# Antibody replacements against ribosomal protein L25

The target is 50S ribosomal protein L25 from Enterobacterales.

Target sequence: MNKIKIFKRKITGKKSNKLLRINDKIPAIIYGNKKKEIPIFINSKDLLNINNDLLNNKYKIIQLINEKNELIRVKISDIQYHPFKLTKIYHIDFLRL

Starting antibody Fv, numbered sequentially along each chain: VH: QVQLQESGPGLVKPSETLSLTCTVSGFTEDYYFDHWVRQAPGKGLEWLGVITEFGEPGYNTPFTSRLTISVDTSKNQFSLKLSSVTAADTAVYYCARAEHNALAHWGQGTLVTVSS VL: EIVLTQSPDFQSVTPKEKVTITCRASQSVLKFFHWYQQKPDQSPKLLIKHATTLQSGIPSRFSGSGSGTDFTLTINSLEAEDAATYYCQQFASGIYTFGQGTKLEIK

In silico complex, binder last:
């Protein structure tokens, strides 16, 4: 089962997103199941092994693991790719199961 | 509520530089890329290029030597410069903003004529 | 380098009919593929993203199908306002390419 380490963000917005991407981190969001949205980031290298699967299987079930070692089961609901470096993920929407 | 508006000269002489600016208003999203697309009279759509929020441009292959796309975030603007123009560059020029890599928001377009 | 070929180039259609437009890519584009509508003297408008997902605000009579190389746009019950030119687009190569367009006219 794919487990991806996530980090909760306290500051969001364009400036914060740019800083994350410069440091090879991918901004993302967790939503759904009538719970509050959680803005997060993921280290881009933690997605290297599943990036090919993401291109072919958008709705794969993933376990996210936070800094408190708590698990969140999600599906990927959408991905924004870099506009011309399509192996590079720019943003991920996660939908809670 | 997102609005994009192209501005710039409608007439450019051959061999000179075509210069356009797109001004964006009403936008609140964090996840976008800005594109230029053109359409010669009576012809189809032709993608010119894109620019990221870091100012990193990507260009369509035929335009790599002549095209510069830039961004000015302090003015909510991005720009196109196309050098060494000919009559073949006469077209309606559109700016567009992508969401999820799809061109969801378009300007009204501006006709640029290349003529002596 | 990826060429999109649309079929047909032109079609004259009657309201309430089902209309099908196809787009073939010269190599696989997966689902990195969109459909746009352009009415006369207007800017293009996004209809379908990622081959099958209807854009917000687009009537449900529009639908998209396909993946890889063969894509279809369907208008189930054509309305007079659907008279327009339709373009497919791919971005799988990092270069954004449009098809040559399909013009629909209403009789």
């Amino acid at each position: 089962m794919n487990k991806i380490k996530i980090f909760k963000r306290k500051i969001t917005g364009k400036k914060s997103n740019k800083l994350l991407r410069i440091n090879d981190k991918i901004p993302a969001i967790i939503y759904g199941n009538k719970k509050k949205e959680i803005p997060i980031f993921i280290n881009s290298k933690d997605l290297l092994n599943i990036n090919n699967d993401l291109l072919n299987n958008k709705y794969k079930i993933i376990q996210l693991i936070n800094e408190k070692n708590e698990l969140i089961r999600v599906k990927i609901s959408d991905i924004q790719y870099h506009p011309f470096k399509l192996t590079k993920i720019y943003h991920i929407d996660f939908l809670r199961l | 509520q997102v609005q994009l508006q192209e501005s710039g000269p409608g007439l450019v002489k051959p061999s000179e530089t075509l210069s356009l600016t797109c001004t964006v208003s009403g936008f609140t999203e964090d996840y976008y890329f800005d594109h230029w697309v053109r359409q010669a009279p009576g012809k189809g759509l032709e993608w010119l290029g894109v620019i990221t929020e870091f100012g990193e441009p990507g260009y369509n292959t035929p335009f790599t030597s002549r095209l510069t796309i830039s961004v000015d975030t302090s003015k909510n603007q991005f720009s196109l410069k196309l050098s060494s123009v000919t009559a073949a560059d006469t077209a309606v020029y559109y700016c567009a903003r992508a969401e999820h890599n799809a061109l969801a928001h378009w300007g009204q377009g501006t006709l640029v004529t290349v003529s002596s | 380098e990826i060429v999109l070929t649309q079929s047909p180039d032109f079609q004259s259609v009657t309201p309430k009919e089902k209309v099908t437009i196809t787009c073939r890519a010269s190599q696989s584009v997966l689902k990195f593929f969109h459909w746009y509508q352009q009415k006369p003297d207007q800017s293009p408008k996004l209809l379908i993203k990622h081959a099958t997902t209807l854009q917000s605000g687009i009537p449900s009579r529009f639908s998209g199908s396909g993946s890889g190389t063969d894509f279809t746009l369907t208008i189930n019950s054509l309305e007079a306002e659907d008279a327009a030119t339709y373009y497919c687009q791919q971005f799988a190569s990092g270069i954004y390419t449009f098809g040559q367009g399909t013009k629909l006219e209403i009789k």

All structures and binding effects described here are computed predictions, not laboratory measurements.

## Round 1

What does S to K at light-chain position 93 do?

Result: The replacement is predicted to be neutral. Both side chains only graze target L86 from CDR-L3, and the starting design remains the parent sequence.

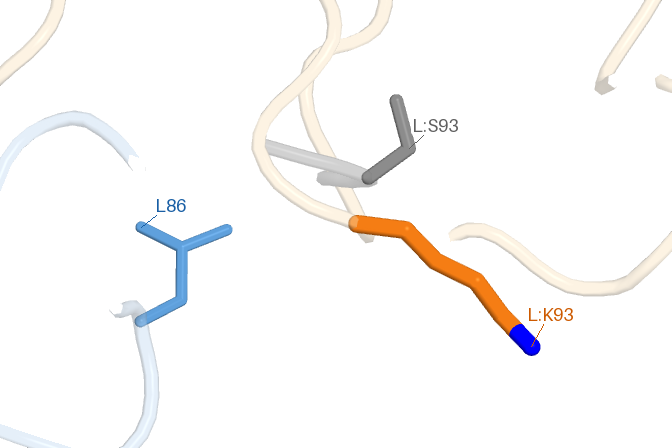
S (gray) to K (orange) at light-chain position 93, with target L86 (blue). Here and below, any dashes link polar atoms that lie close in one sampled model; the text counts only contacts that most of the models share.

## Round 2

What follows from F to Q at heavy-chain position 33 plus S to D at light-chain position 93?

Result: Predicted binding is about the same, so neither is kept. Heavy-chain Q33 still meets target P83 but loses the ring's contacts with Q80 and Y90, and heavy-chain H100 loses its backbone hydrogen bond to Q80. Light-chain F32 newly reaches target L86, perhaps compensating.

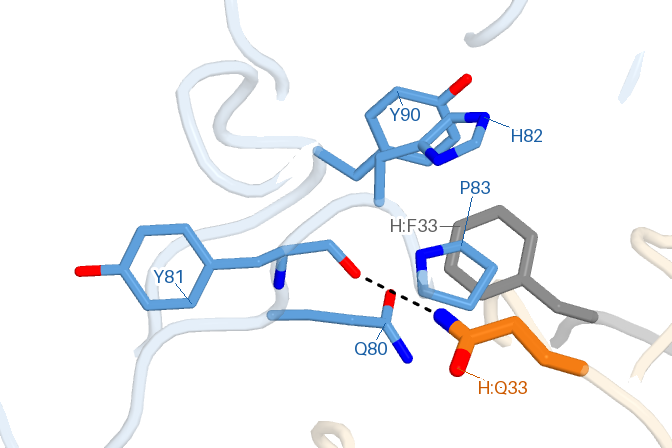
F to Q at heavy-chain position 33, with target Q80, P83 and Y90.

## Round 3

How does E to D at heavy-chain position 29 fare?

Result: It is predicted to be neutral and is not adopted. Neither acid makes lasting contact with the target from this CDR-H1 position.

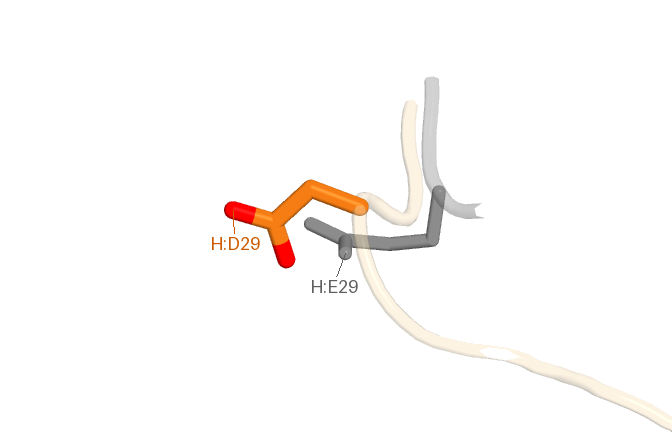
E to D at heavy-chain position 29, with no target residue near enough to show.

## Round 4

What happens with D to E at heavy-chain position 30 and F to L at light-chain position 91?

Result: The pair is predicted to improve binding and enters the parent sequence. Heavy-chain D30 rests against target G13, whereas the longer E30 hydrogen-bonds to the G13 backbone and to N17. Light-chain L91 keeps contact with target L86, which light-chain F32 now also reaches. This round alone cannot divide the credit.

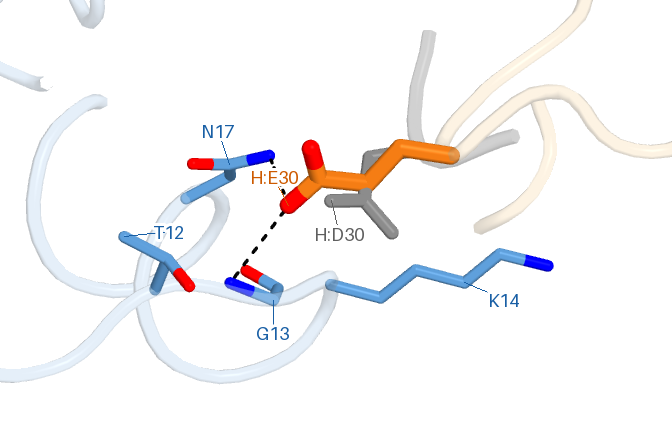
D to E at heavy-chain position 30, with target G13, K14 and N17.

## Round 5

What is the effect of P to I at heavy-chain position 57?

Result: The prediction is neutral, and proline stays. Either residue only brushes target F84. Some contacts shift elsewhere, including a lost hydrogen bond from heavy-chain Y31 to target H91, without evident net cost.

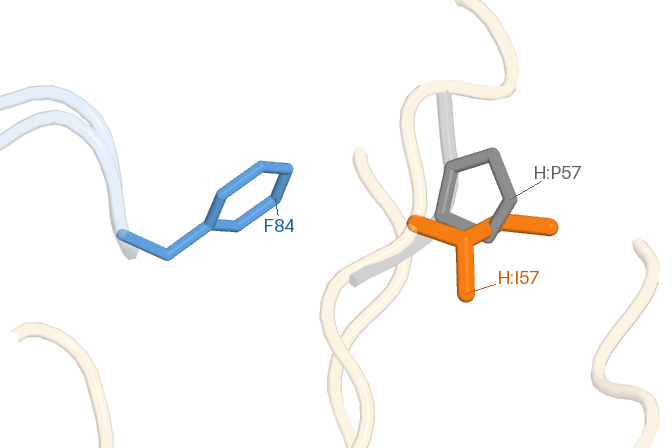
P to I at heavy-chain position 57, with target F84.

## Round 6

What does E to D at heavy-chain position 53 do?

Result: This variant is predicted to bind more tightly and becomes the parent sequence. The shorter CDR-H2 acid keeps its hydrogen bond to target Y90 but no longer lies against it, while heavy-chain F54 gains contact with Y90. Shortening may make room for this aromatic pairing.

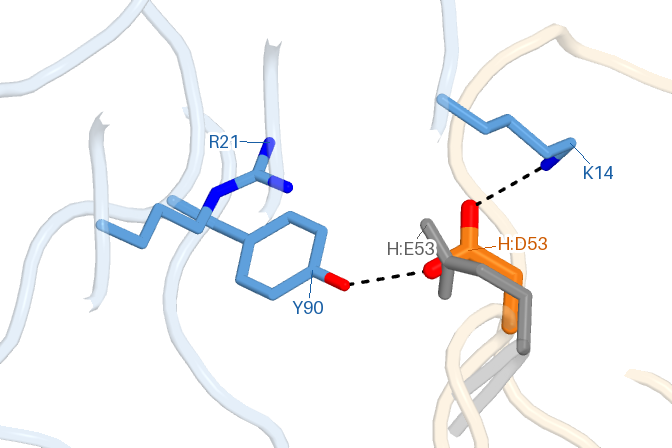
E to D at heavy-chain position 53, with target K14, R21 and Y90.

## Round 7

How do Y to H at heavy-chain position 31 and V to L at heavy-chain position 50 fare together?

Result: They are predicted to be strongly deleterious and are dropped. Heavy-chain H31 retains contact with target Y90 and H91 and adds a hydrogen bond to R21. Heavy-chain L50 meets target P83 and F84, as valine does. These contacts neither explain the loss nor single out one replacement.

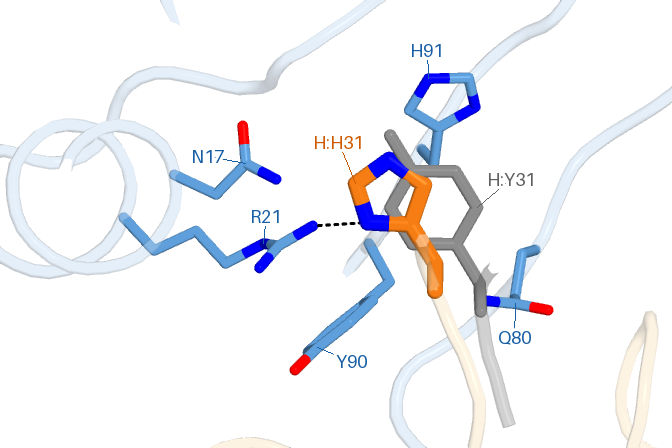
Y to H at heavy-chain position 31, with target R21, Q80, Y90 and H91.

## Round 8

What follows from L to F at light-chain position 91?

Result: This reversal is predicted to impair binding, so leucine stays. Phenylalanine makes fuller contact with target L86, but light-chain F32 loses its own contact there. The smaller leucine may leave its neighbor room, and it probably contributes to the gain in round 4.

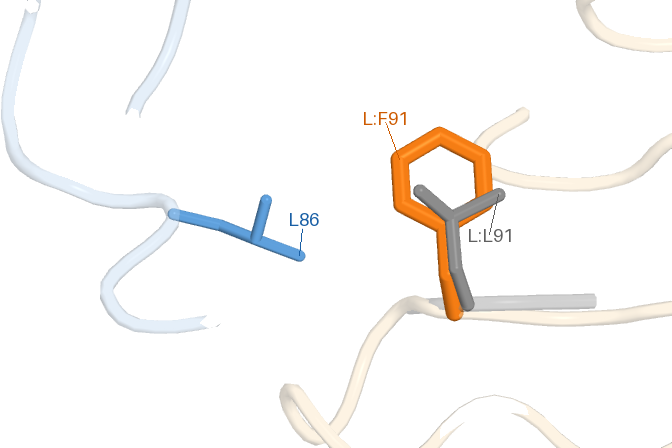
L to F at light-chain position 91, with target L86.

## Round 9

What happens with E to Q at heavy-chain position 30 and D to Y at heavy-chain position 53?

Result: The variant is predicted to bind much more weakly and is set aside. Heavy-chain position 30 is peripheral before and after, while Y53 forms hydrogen bonds to target R21 and the K14 backbone in place of the one to Y90. Removing two acids near these basic target residues may outweigh the new contacts, though neither replacement is tested alone.

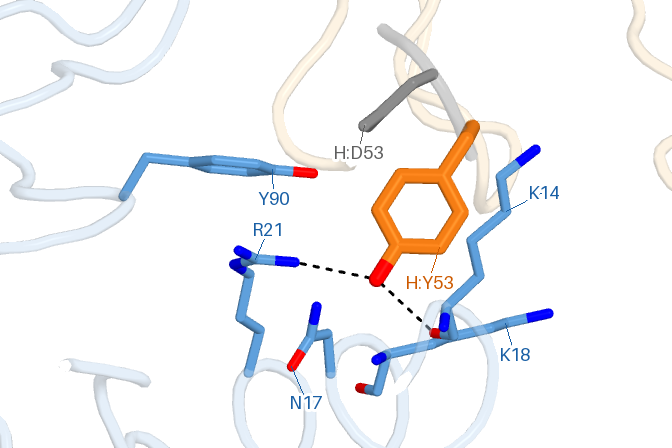
D to Y at heavy-chain position 53, with target K14, R21 and Y90.

## Round 10

What is the effect of Y to A at heavy-chain position 31?

Result: It is predicted to be deleterious, and tyrosine is retained. Alanine still touches target Y90 and bonds to Q80 through its own backbone, but loses both packing and a hydrogen bond with H91. It is probably too small to cover this patch.

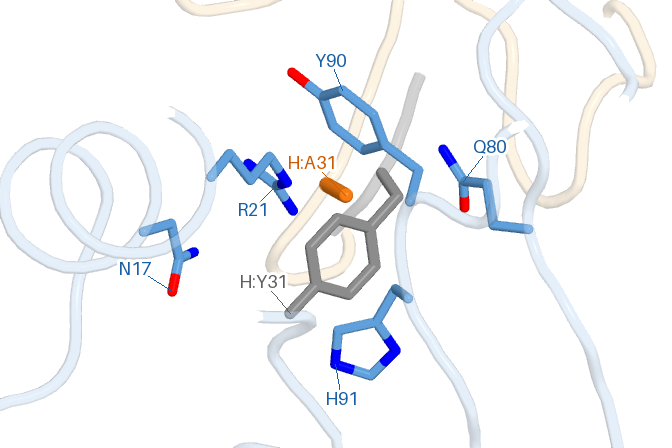
Y to A at heavy-chain position 31, with target Q80, Y90 and H91.

## Round 11

How does I to P at light-chain position 95 fare?

Result: Proline is predicted to impair binding severely and is discarded. Neither residue steadily touches the target, so direct contacts offer no explanation. Proline's constrained backbone might distort CDR-L3 beside light-chain Y96.

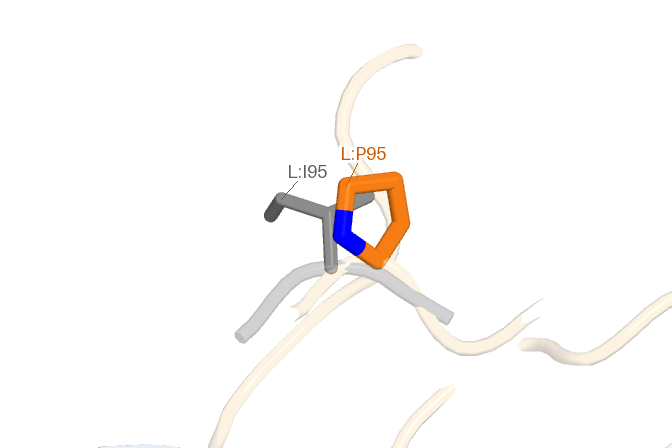
I to P at light-chain position 95, with no target residue near enough to show.

## Round 12

What do D to I at heavy-chain position 53 and E to D at heavy-chain position 56 do together?

Result: The pair is predicted to be strongly deleterious and is not kept. The variant cannot be placed reliably on the target, so its contacts are unknown. In the parent sequence, heavy-chain D53 hydrogen-bonds to target Y90, and heavy-chain E56 engages target H82, F84 and K85. Isoleucine's side chain cannot hydrogen-bond, and aspartate may fall short.

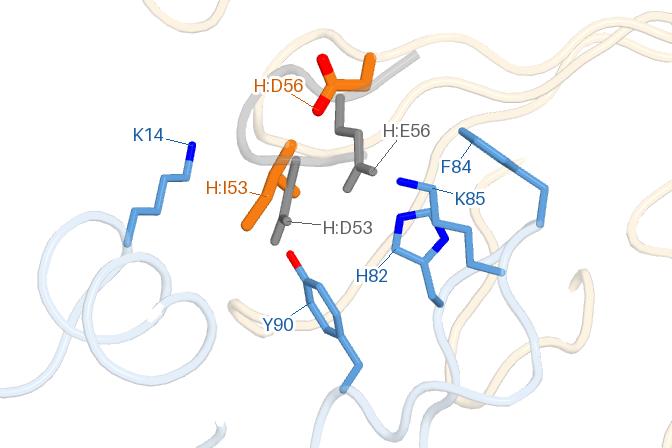
D to I at heavy-chain position 53 and E to D at heavy-chain position 56, with target K14, H82, F84, K85 and Y90.

## Round 13

What follows from Y to W at light-chain position 96?

Result: Weaker binding is predicted, so tyrosine stays. Both rings lie against target P83 and hydrogen-bond to its backbone. These shared contacts leave the difference unexplained.

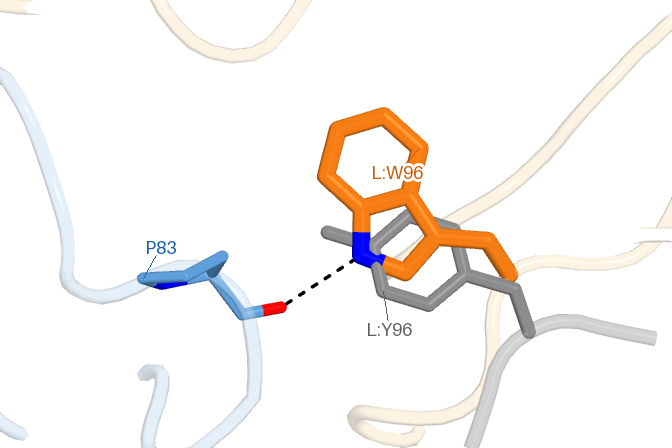
Y to W at light-chain position 96, with target P83.

## Round 14

What happens with E to W at heavy-chain position 56?

Result: The replacement is predicted to impair binding and is dropped. Glutamate supplies a salt bridge to target K85, a hydrogen bond to H82 and contact with F84. Tryptophan trades all of these for contact with target K18, suggesting that the acid matters more than bulk here.

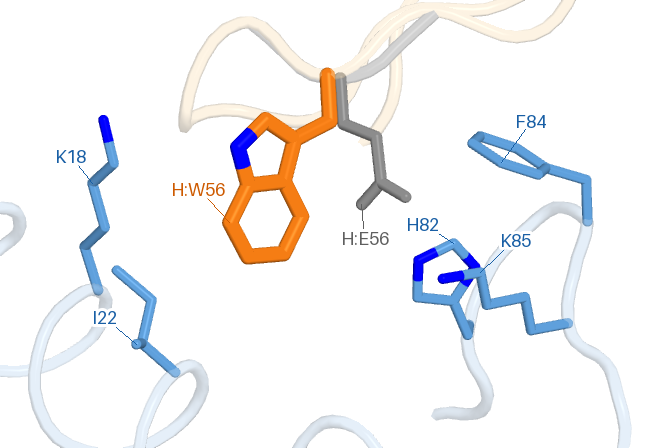
E to W at heavy-chain position 56, with target K18, H82, F84 and K85.

## Round 15

How does H to F at heavy-chain position 100 fare?

Result: It is predicted to be beneficial and joins the parent sequence. In CDR-H3, histidine touches target D78 and Q80, hydrogen-bonding to D78. Phenylalanine gives up that bond but spreads across target D78, I79, Q80, H91 and D93, and its backbone bonds to Q80. Broader coverage of these strands appears to outweigh the lost polar contact.

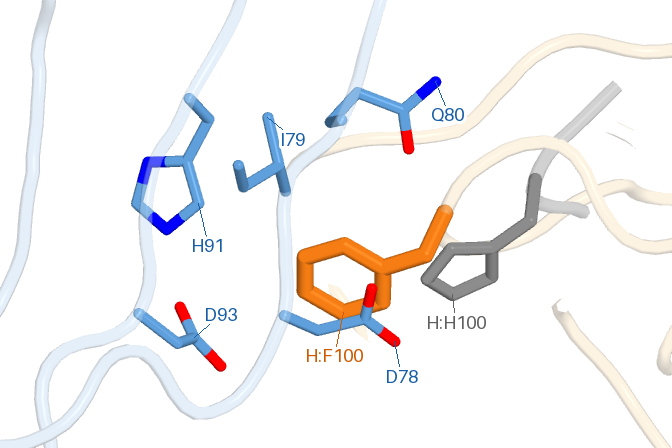
H to F at heavy-chain position 100, with target D78, I79, Q80, H91 and D93.

## Round 16

What is the effect of F to M at light-chain position 32?

Result: The variant is predicted to bind more weakly, so phenylalanine remains. Methionine keeps contact with target L86 but not L55 or Y81, and light-chain L30 and K31 also lose hold of L55. The rigid ring may brace this stretch of CDR-L1 against the target.

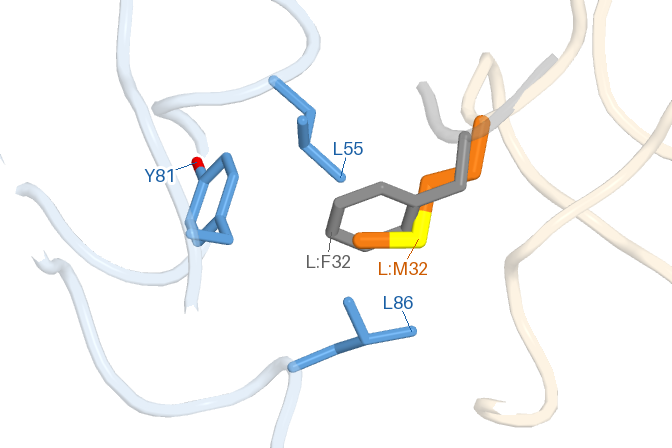
F to M at light-chain position 32, with target L55, Y81 and L86.

## Round 17

What follows from F to I at heavy-chain position 100 plus L to W at light-chain position 30?

Result: Together they are predicted to impair binding greatly, and neither is kept. Heavy-chain I100 touches only target D78. Light-chain W30 keeps target L55 and adds N56, but light-chain K31 loses its backbone hydrogen bond and packing with L55. Either disruption could contribute.

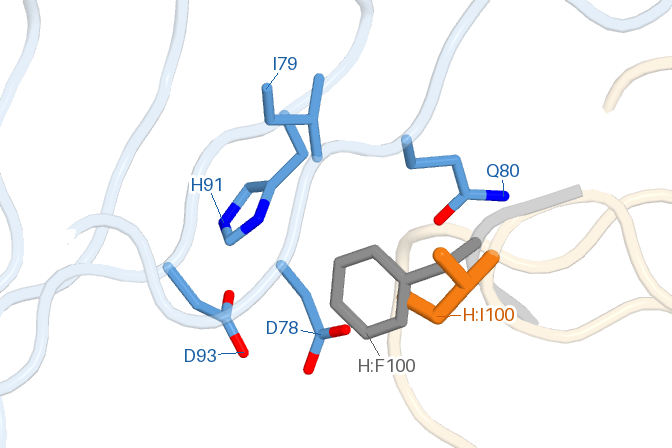
F to I at heavy-chain position 100, with target D78, I79, Q80, H91 and D93.

## The resulting design

Best design overall: VH: QVQLQESGPGLVKPSETLSLTCTVSGFTEEYYFDHWVRQAPGKGLEWLGVITDFGEPGYNTPFTSRLTISVDTSKNQFSLKLSSVTAADTAVYYCARAEFNALAHWGQGTLVTVSS VL: EIVLTQSPDFQSVTPKEKVTITCRASQSVLKFFHWYQQKPDQSPKLLIKHATTLQSGIPSRFSGSGSGTDFTLTINSLEAEDAATYYCQQLASGIYTFGQGTKLEIK

It carries D to E at heavy-chain position 30, E to D at heavy-chain position 53, H to F at heavy-chain position 100 and F to L at light-chain position 91. It is predicted to bind much more tightly than the starting antibody, and its interface is modelled with confidence.

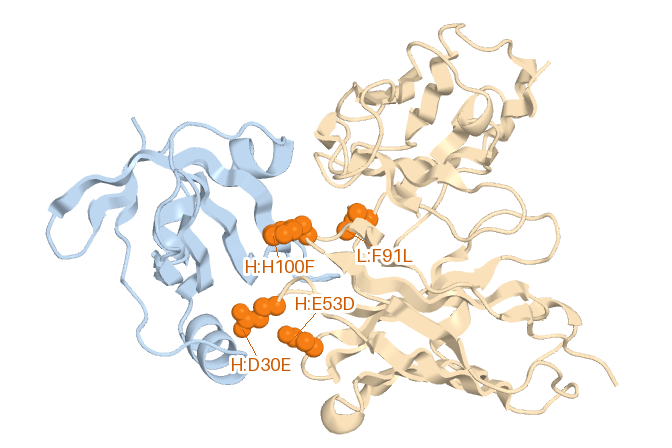
The final complex, with the target pale blue, the antibody pale orange and side chains that differ from the start as orange spheres.

## What this target wants

The predictions favor aromatic rings at three sites: heavy-chain F100 across the target strands around Q80 and H91, heavy-chain Y31 against target N17 and H91, and light-chain F32 among target L55, Y81 and L86. Target P83 is surrounded by heavy-chain F33, V50 and T52 and light-chain Y96, although glutamine is tolerated at heavy-chain position 33 in one paired replacement.

They also favor acids in CDR-H2: a short heavy-chain D53 near target K14, and heavy-chain E56 reaching target H82 and K85. Leucine is preferred to phenylalanine at light-chain position 91, while the separate value of heavy-chain E30 is unresolved.

The predictions argue against removing the rings at heavy-chain position 31 and light-chain position 32, against tryptophan at heavy-chain position 56 or light-chain position 96, and against proline at light-chain position 95. Paired replacements that remove heavy-chain D53 or F100 also fare very poorly, though the cause there is less certain.